The site on this actinomycete zinc finger protein posed a problem of mixed chemistry. A binder had to cover nonpolar side chains on a short helix and the neighboring strands and loops, while also satisfying exposed backbone and accommodating charged residues at the edges. The binder was a nanobody (VHH). All structures and binding effects described here came from computation, and none was measured experimentally.

Target sequence: MFLGREQVWWIVPAGQQIRHAITDHPGSRPAGDLVTALCSAGVKLPYETWPTSREPASRRITARCPVCETRVADRQEKVEGLTVSTWDS

Starting nanobody: QVQLVESGGGSVQPGGSLRLSCVVSGYSESLIFKGWFRQVPGKGLEWVSGIIDENGRPYYADSVKGRFTISQDNAKNTVYLQMNSLKPEDTAMYYCAAFLRSGSGGLAYYYWGKGTQVTVSS

Structure prediction before any mutation:
Amino acid sequence: MFLGREQVWWIVPAGQQIRHAITDHPGSRPAGDLVTALCSAGVKLPYETWPTSREPASRRITARCPVCETRVADRQEKVEGLTVSTWDS
Amino acid sequence: QVQLVESGGGSVQPGGSLRLSCVVSGYSESLIFKGWFRQVPGKGLEWVSGIIDENGRPYYADSVKGRFTISQDNAKNTVYLQMNSLKPEDTAMYYCAAFLRSGSGGLAYYYWGKGTQVTVSS
């Protein structure tokens, strides 16, 4: 159940059309706050786009930053029980 | 201003080949990533291939491994995608992308070209 305490979330940062991986829980900070993605770049936490739409706008955005992807893969090899989730807003 | 200009798209029959080029200009720092994404109308972007600048190593999506080859000519600020053994499923608008830092605070962004169409059909 709690194998490994480390978590990774794929988010669509504010103002972007591609997902980045972060280790901060996306809901634990205000939208627009700056966090560091696994690719080492600063990205802004997303703003809510629903319920004013039928579903979260980020649902349509599936492409992932390839640099983040390599970093997630490396982390998965080294950390047992790593939880990787998709965050939609 | 960062600019990315793609070329080399066109129409070919299944099994054919195309070579895409992308000239990247207007940046002052090293690129973190440069490469290609593609999009079928009504679908989301799909990553195709890229070079991560730290080690210069090419990476490929599983769907294109063995058929596509990415390369670069840094003297010309150009990245190439050689596409062989093309399939109808490769039909898409192909976008060049560059990931680089712009401004202070460690922020980095993807920059995109306008795209070049690749059509594979009989």
């Amino acid at each position: 159940m709690f194998l490994g305490r480390e978590q990774v979330w794929w988010i669509v940062p504010a103002g972007q059309q591609i997902r980045h991986a972060i280790t901060d829980h996306p809901g634990s900070r205000p939208a627009g706050d700056l966090v560091t993605a696994l690719c080492s770049a600063g990205v802004k936490l997303p703003y809510e786009t629903w319920p004013t739409s039928r579903e979260p706008a980020s649902r349509r955005i599936t492409a992932r930053c390839p640099v983040c992807e390599t970093r997630v893969a490396d982390r998965q090899e080294k950390v047992e029980g790593l939880t990787v989730s998709t965050w939609d807003s | 201003q960062v600019q990315l200009v793609e070329s080399g798209g066109g129409s070919v029959q299944p099994g054919g080949s195309l070579r895409l080029s992308c000239v990247v200009s207007g940046y002052s720092e090293s690129l973190i990533f440069k490469g290609w994404f593609r999009q079928v109308p009504g679908k989301g972007l799909e990553w195709v291939s890229g070079i991560i600048d730290e080690n210069g190593r090419p990476y490929y999506a599983d769907s294109v491994k063995g058929r596509f080859t990415i390369s670069q000519d840094n003297a010309k600020n150009t990245v190439y995608l050689q596409m062989n053994s093309l399939k109808p499923e490769d039909t898409a608008m192909y976008y060049c992308a560059a990931f680089l830092r712009s401004g202070s605070g460690g922020l980095a962004y993807y920059y995109w070209g306008k795209g070049t169409q690749v059509t594979v059909s009989s």

Residues were numbered sequentially along each chain, without an antibody numbering scheme. In the starting model, the nanobody's F33 (CDR1), W47 (framework), and I52 and Y59 (CDR2) covered the target helix at P66, V67 and T70, while its E54 formed a salt bridge with target R71. Framework residues F37 and W112 lay against target I18. From CDR3, F99 met target H20, C39 and A41, Y110 met target I18 and C65, and L107 met target L34, while G106 made a backbone-to-backbone hydrogen bond with target G42. Each mutant carried one or more swaps in the nanobody and was compared with the parent, meaning the best design up to that point.

The first mutant modeled was F99Y+Y110V, in CDR3, and it appeared to impair binding. Y99 kept target H20 and C39 but traded A41 for C65 and V67. Where Y110 had rested on target I18 and C65, V110 only grazed H20. The pose shifted, and the backbone hydrogen bond from G106 to target G42 gave way to one from A108 to target S40. Either the added hydroxyl or the lost ring could have been responsible, since the swaps came together.

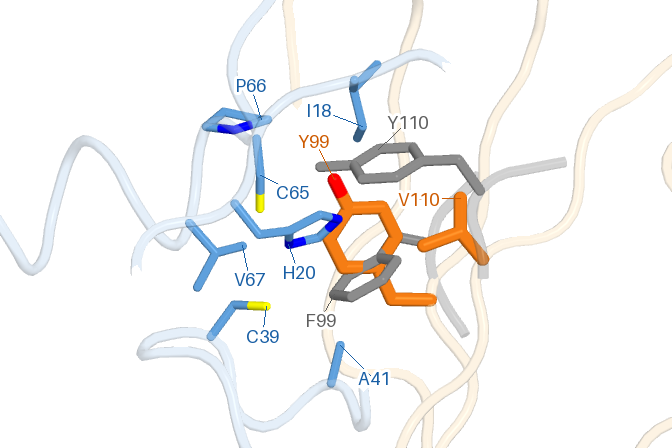
F99Y+Y110V near target I18, H20, C39, A41, C65 and V67, with old side chains in gray, new ones in orange and target residues in blue. Here and below, any dashes link polar atoms that lie close in one sampled model; the text counts only contacts that most of the models share.

With R57K, in CDR2, predicted binding held about level. Neither arginine nor lysine made a lasting contact with the target, and the swap preserved the positive charge, so the interface had little reason to respond. The parent kept R57.

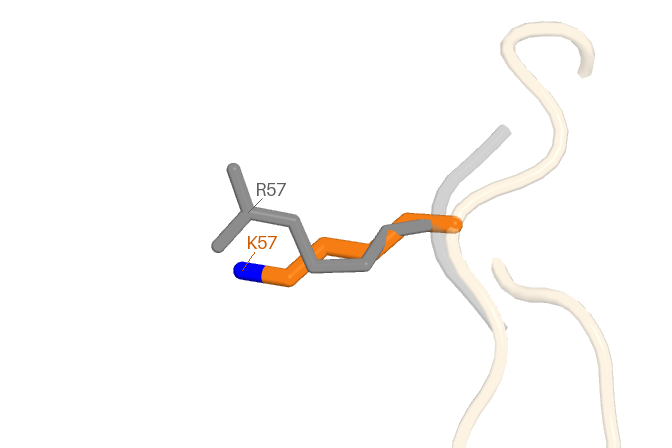
R57K, with no target residue near enough to be drawn.

Swapping in Y109F, in CDR3, left the nanobody an about equally good binder in the model. The tyrosine had only brushed target Q16, whereas the phenylalanine settled against it. The closer contact brought no clear benefit, and the hydroxyl seemed dispensable. Y109 stayed.

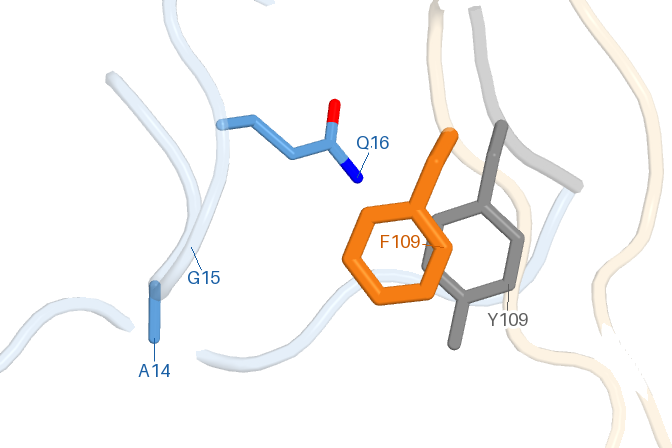
Y109F beside target A14, G15 and Q16.

For I52R, in CDR2, the computed verdict was unfavorable. I52 had lain against V67 and T70 of the target helix, and with arginine the complex could not be modeled reliably. A long, charged side chain was probably a poor match for that largely nonpolar patch, particularly with the like charge of target R71 close by.

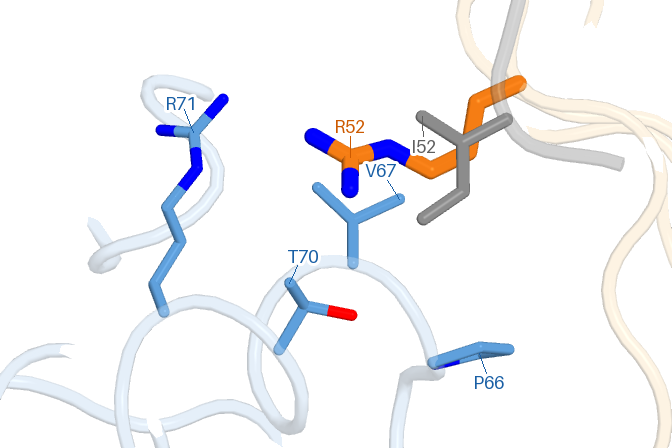
I52R next to target P66, V67, T70 and R71.

When F33V was modeled, in CDR1, it appeared to impair binding severely. The phenylalanine had covered target P66 and V67, and the valine mutant had no dependable pose. Valine is also hydrophobic, so the result suggested a need for the reach and flat face of the ring, a shape that stacks well on proline.

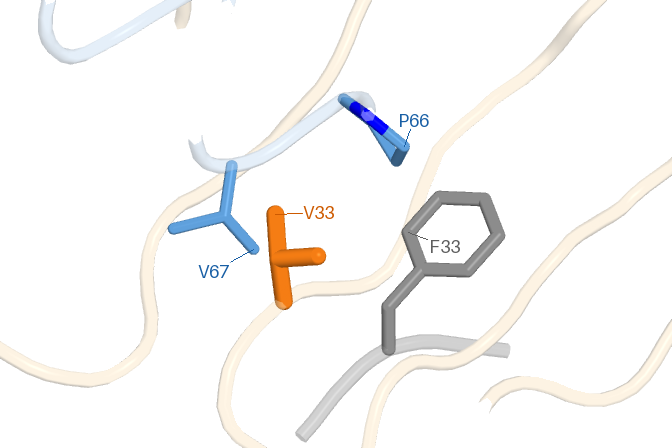
F33V with target P66 and V67.

For S30I+R101K, spanning CDR1 and CDR3, predicted binding improved, and this mutant became the parent. Position 30 had no sustained target contact as serine or isoleucine, and position 101 only skimmed target S40 as arginine or lysine. The contacts therefore did not explain the gain, and neither swap could be credited alone.

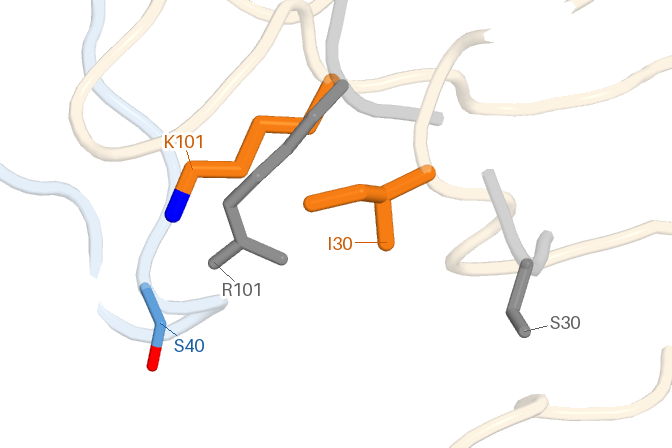
S30I+R101K, with target S40 drawn.

Swapping in D53S, in CDR2, left the nanobody a much weaker predicted binder. D53 had no persistent contact with the target, yet the mutant could not be placed with confidence. Aspartate often braces a turn through hydrogen bonds within its own loop, and here it may have helped position its neighbors I52 and E54 against the target helix.

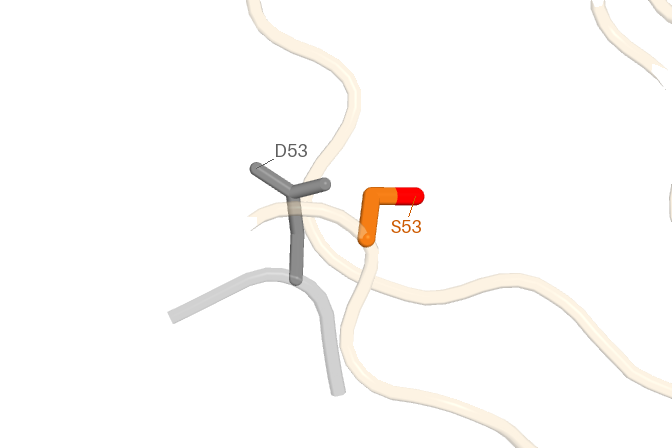
D53S laid onto the parent's pose, with no target residue within drawing distance.

The modeled verdict on Y109A was unfavorable. In this parent the tyrosine rested on target Q16, and alanine lost that contact. Since phenylalanine had been tolerated earlier, the useful part was probably the ring, which could lie along the glutamine side chain as a methyl group could not.

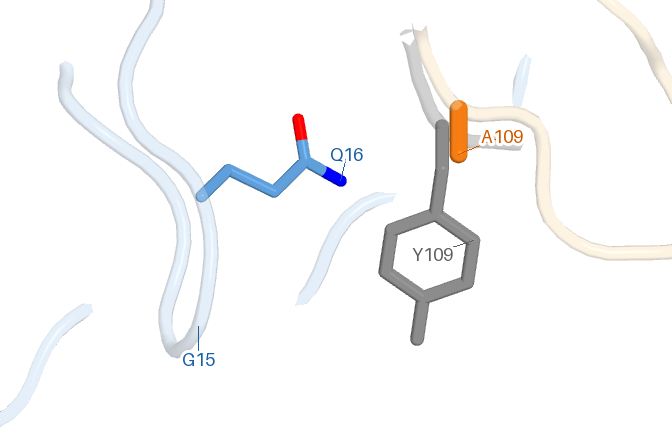
Y109A beside target G15 and Q16.

Modeling I32Y, in CDR1, suggested that it impaired binding. Isoleucine had sat against target V67, whereas tyrosine made only glancing contact with C39, V67 and R71. The neighboring F33 also lost target V67, and new contacts from L107 to target G42 and from Y110 to target P66 did not compensate. The larger ring seemed to loosen the fit of CDR1 on the helix.

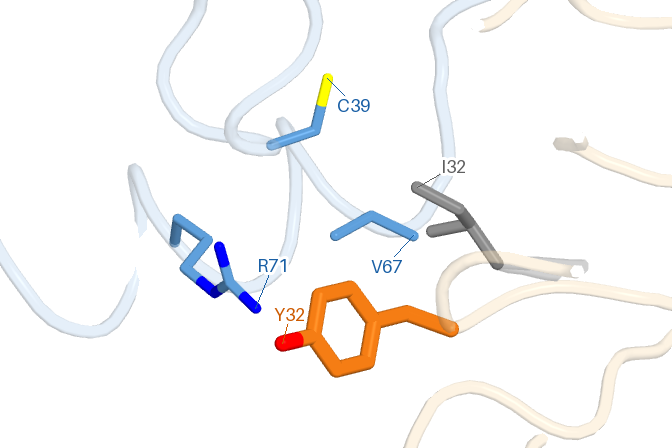
I32Y among target C39, V67 and R71.

With G105T, in CDR3, computed binding improved, and the swap joined S30I+R101K in the parent. Glycine had made no regular target contact, and threonine just reached target L34. So light a touch was a thin explanation. A beta-branched residue also restricts backbone motion far more than glycine does, which may have steadied the loop near target G42.

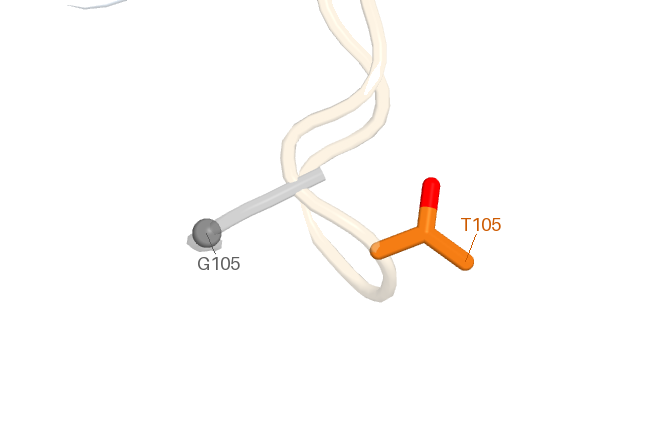
G105T with the earlier binder laid onto the new pose, and no target residue close enough to show.

Swapping in G103Y, in the same loop, left the nanobody a weaker binder in the model. Neither residue engaged the target steadily, and the losses appeared elsewhere. Framework L45 left target A63, L107 left target K44, and A108 lost the backbone hydrogen bond it made to target G42 in the parent. The loop may have needed the flexibility or small size of glycine here to present those downstream residues.

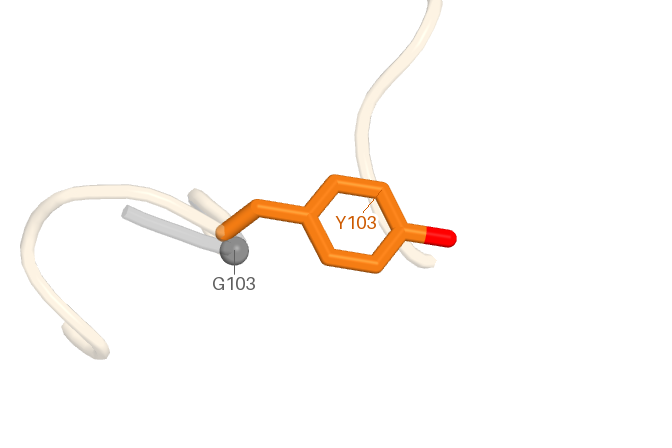
G103Y with the earlier binder laid onto the new pose, and no target residue in drawing range.

For Y110L, the predicted verdict was strongly unfavorable. In this parent Y110 spanned target I18, H20 and C65, and the leucine mutant yielded no trustworthy pose. A broad ring could bridge those side chains in a way that leucine apparently could not. The swap also removed the hydroxyl, so its role remained open.

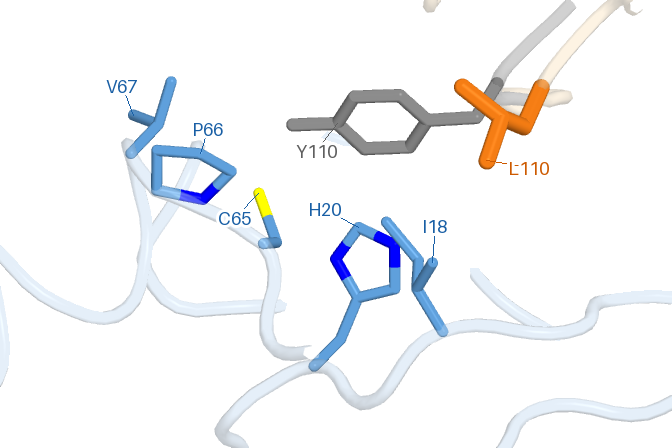
Y110L facing target I18, H20, C65, P66 and V67.

The model of A108N, in CDR3, pointed to badly impaired binding. A108 had nestled against target A41 while its backbone hydrogen-bonded to target Q16 and to the backbone of G42. Asparagine retained only the bond to Q16. In addition, K101 lost a hydrogen bond to the backbone of target S40, and Y110 lost target H20. The amide was probably too bulky for a spot where the two backbones ran close together.

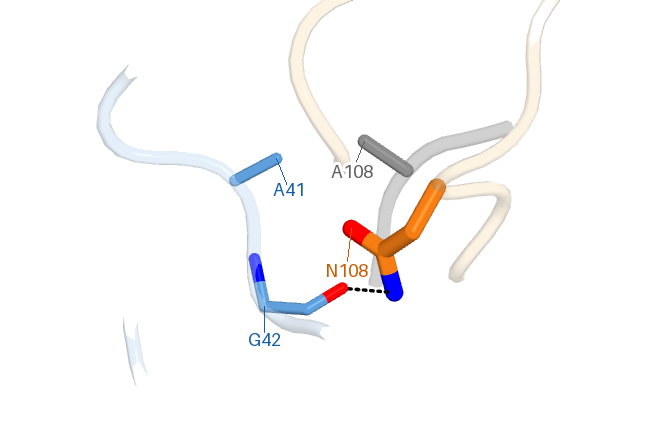
A108N against target A41 and G42.

With I52L+L107S, in CDR2 and CDR3, predicted binding worsened sharply. L52 touched target V67 just as I52 had. L107 had leaned on target L34 and K44, whereas serine only grazed L34, G42 and K44. Lost hydrophobic contact at 107 was the more visible change, but the paired swaps did not exclude a cost from the altered branching at 52.

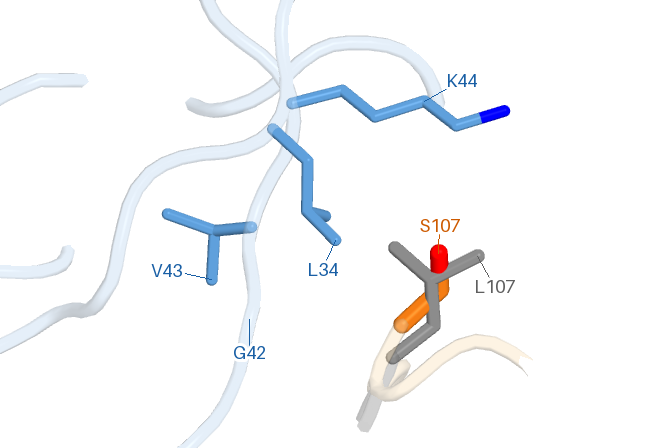
The L107S swap of I52L+L107S, near target L34, G42, V43 and K44.

Swapping in I32F made the nanobody a far weaker binder by prediction. I32 touched target A41 and V67 only lightly in this parent, yet phenylalanine left the pose unresolved. Tyrosine had also fared poorly here, so the likely problem was the bulk or shape of the ring, with or without a hydroxyl.

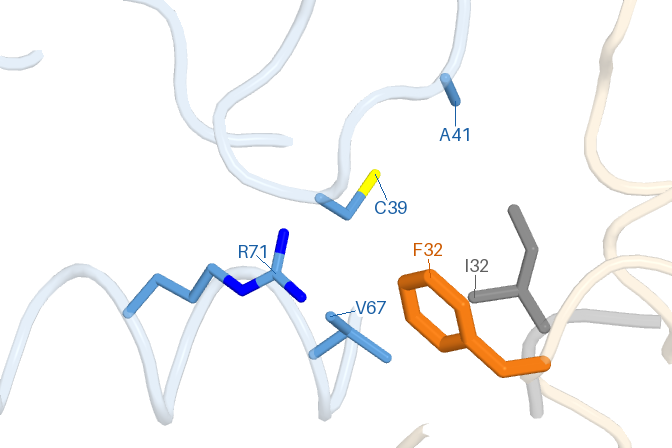
I32F among target C39, A41, V67 and R71.

The computed verdict on F99L was favorable, and the swap was carried into the parent. F99 had contacted target H20, C39 and A41, while leucine kept only H20, and L107 lost target L34 as well. The gain thus came with less contact, and the contacts did not account for it. One possibility was that a smaller, more adaptable hydrophobic side chain let the surrounding residues seat more comfortably.

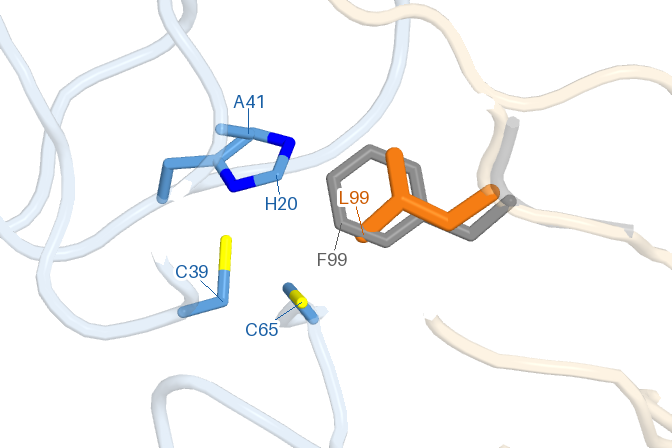
F99L beside target H20, C39, A41 and C65.

Modeled together in CDR3, G106F+A108S appeared to leave binding essentially unaffected. F106 kept the backbone hydrogen bond to target G42, and its ring found no partner. S108 preserved the contacts of alanine with target Q16, A41 and G42 and added a hydrogen bond to the G42 backbone, while L99 gained target A41. Serine seemed small enough to fit where asparagine had not, although opposing effects of the two swaps could have canceled. Neither was retained.

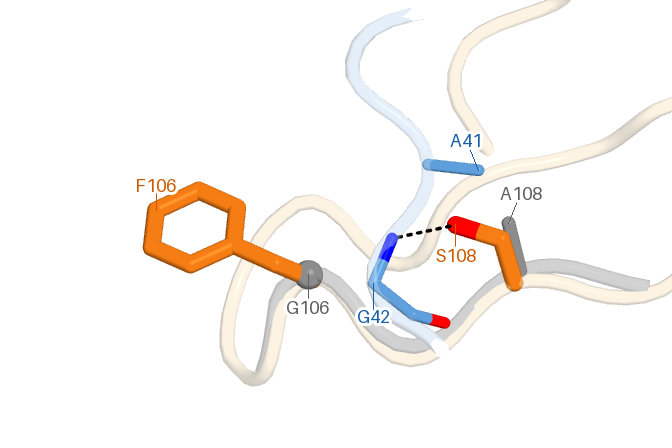
G106F+A108S alongside target A41 and G42.

For Y110V, this time on its own, predicted binding worsened greatly. Of the tyrosine's partners on the target, I18, H20 and C65, valine reached only I18, and a new contact between framework F37 and target A63 did not make up the difference. This agreed with Y110L in pointing to a need for the ring. It also suggested that Y110V had contributed to the decline of F99Y+Y110V, although the parent had changed since then.

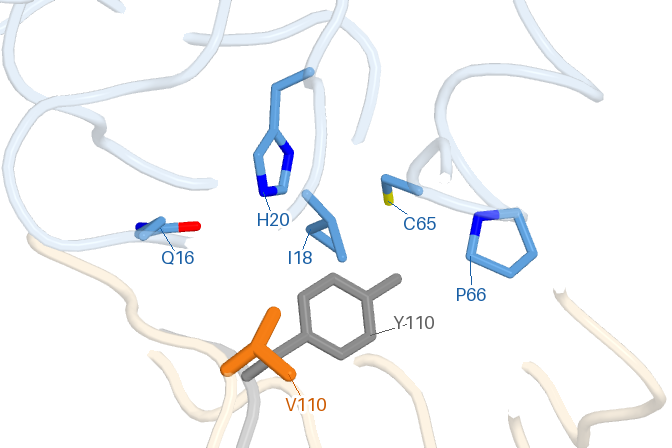
Y110V near target Q16, I18, H20, C65 and P66.

The best design overall was S30I+F99L+R101K+G105T. It was predicted to bind far better than the starting nanobody, and its interface was modeled with confidence.

Final nanobody: QVQLVESGGGSVQPGGSLRLSCVVSGYSEILIFKGWFRQVPGKGLEWVSGIIDENGRPYYADSVKGRFTISQDNAKNTVYLQMNSLKPEDTAMYYCAALLKSGSTGLAYYYWGKGTQVTVSS

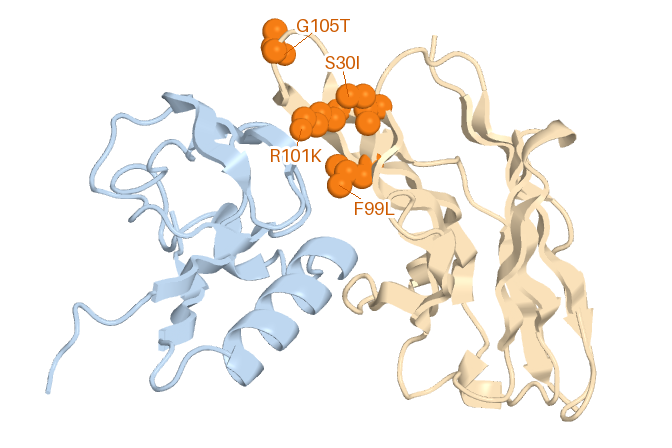
The whole final complex, with the target in pale blue, the nanobody in pale orange and the side chains that differ from the start as orange spheres.

Taken together, the predictions favored a binder with aromatic rings at selected positions and compact residues around them. On the target helix, they favored the ring of F33 over P66 and V67, with isoleucine at binder positions 32 and 52 against V67. The nanobody's F37, W47 and Y59 completed that cover and its E54 paired with target R71, although none of these was varied. Over target I18, H20 and C65, the models favored tyrosine at binder position 110, with leucine at 99 against H20. Target Q16 was served about equally by tyrosine or phenylalanine at binder position 109.

Along target S40 to K44, the predictions favored a close approach by CDR3. That meant backbone hydrogen bonds to G42 from binder positions 106 and 108, a small side chain at 108, and probably a hydrophobic one at 107 against K44. They also favored threonine at binder position 105 and the pairing of I30 with K101, the latter reaching the backbone of target S40 in the final model. They disfavored rings at binder position 32, arginine at 52, asparagine at 108, and smaller aliphatic replacements for the rings at 33, 109 and 110. They also favored retaining the nanobody's D53 and G103, whose replacement was costly in the models even though neither held a steady contact with the target.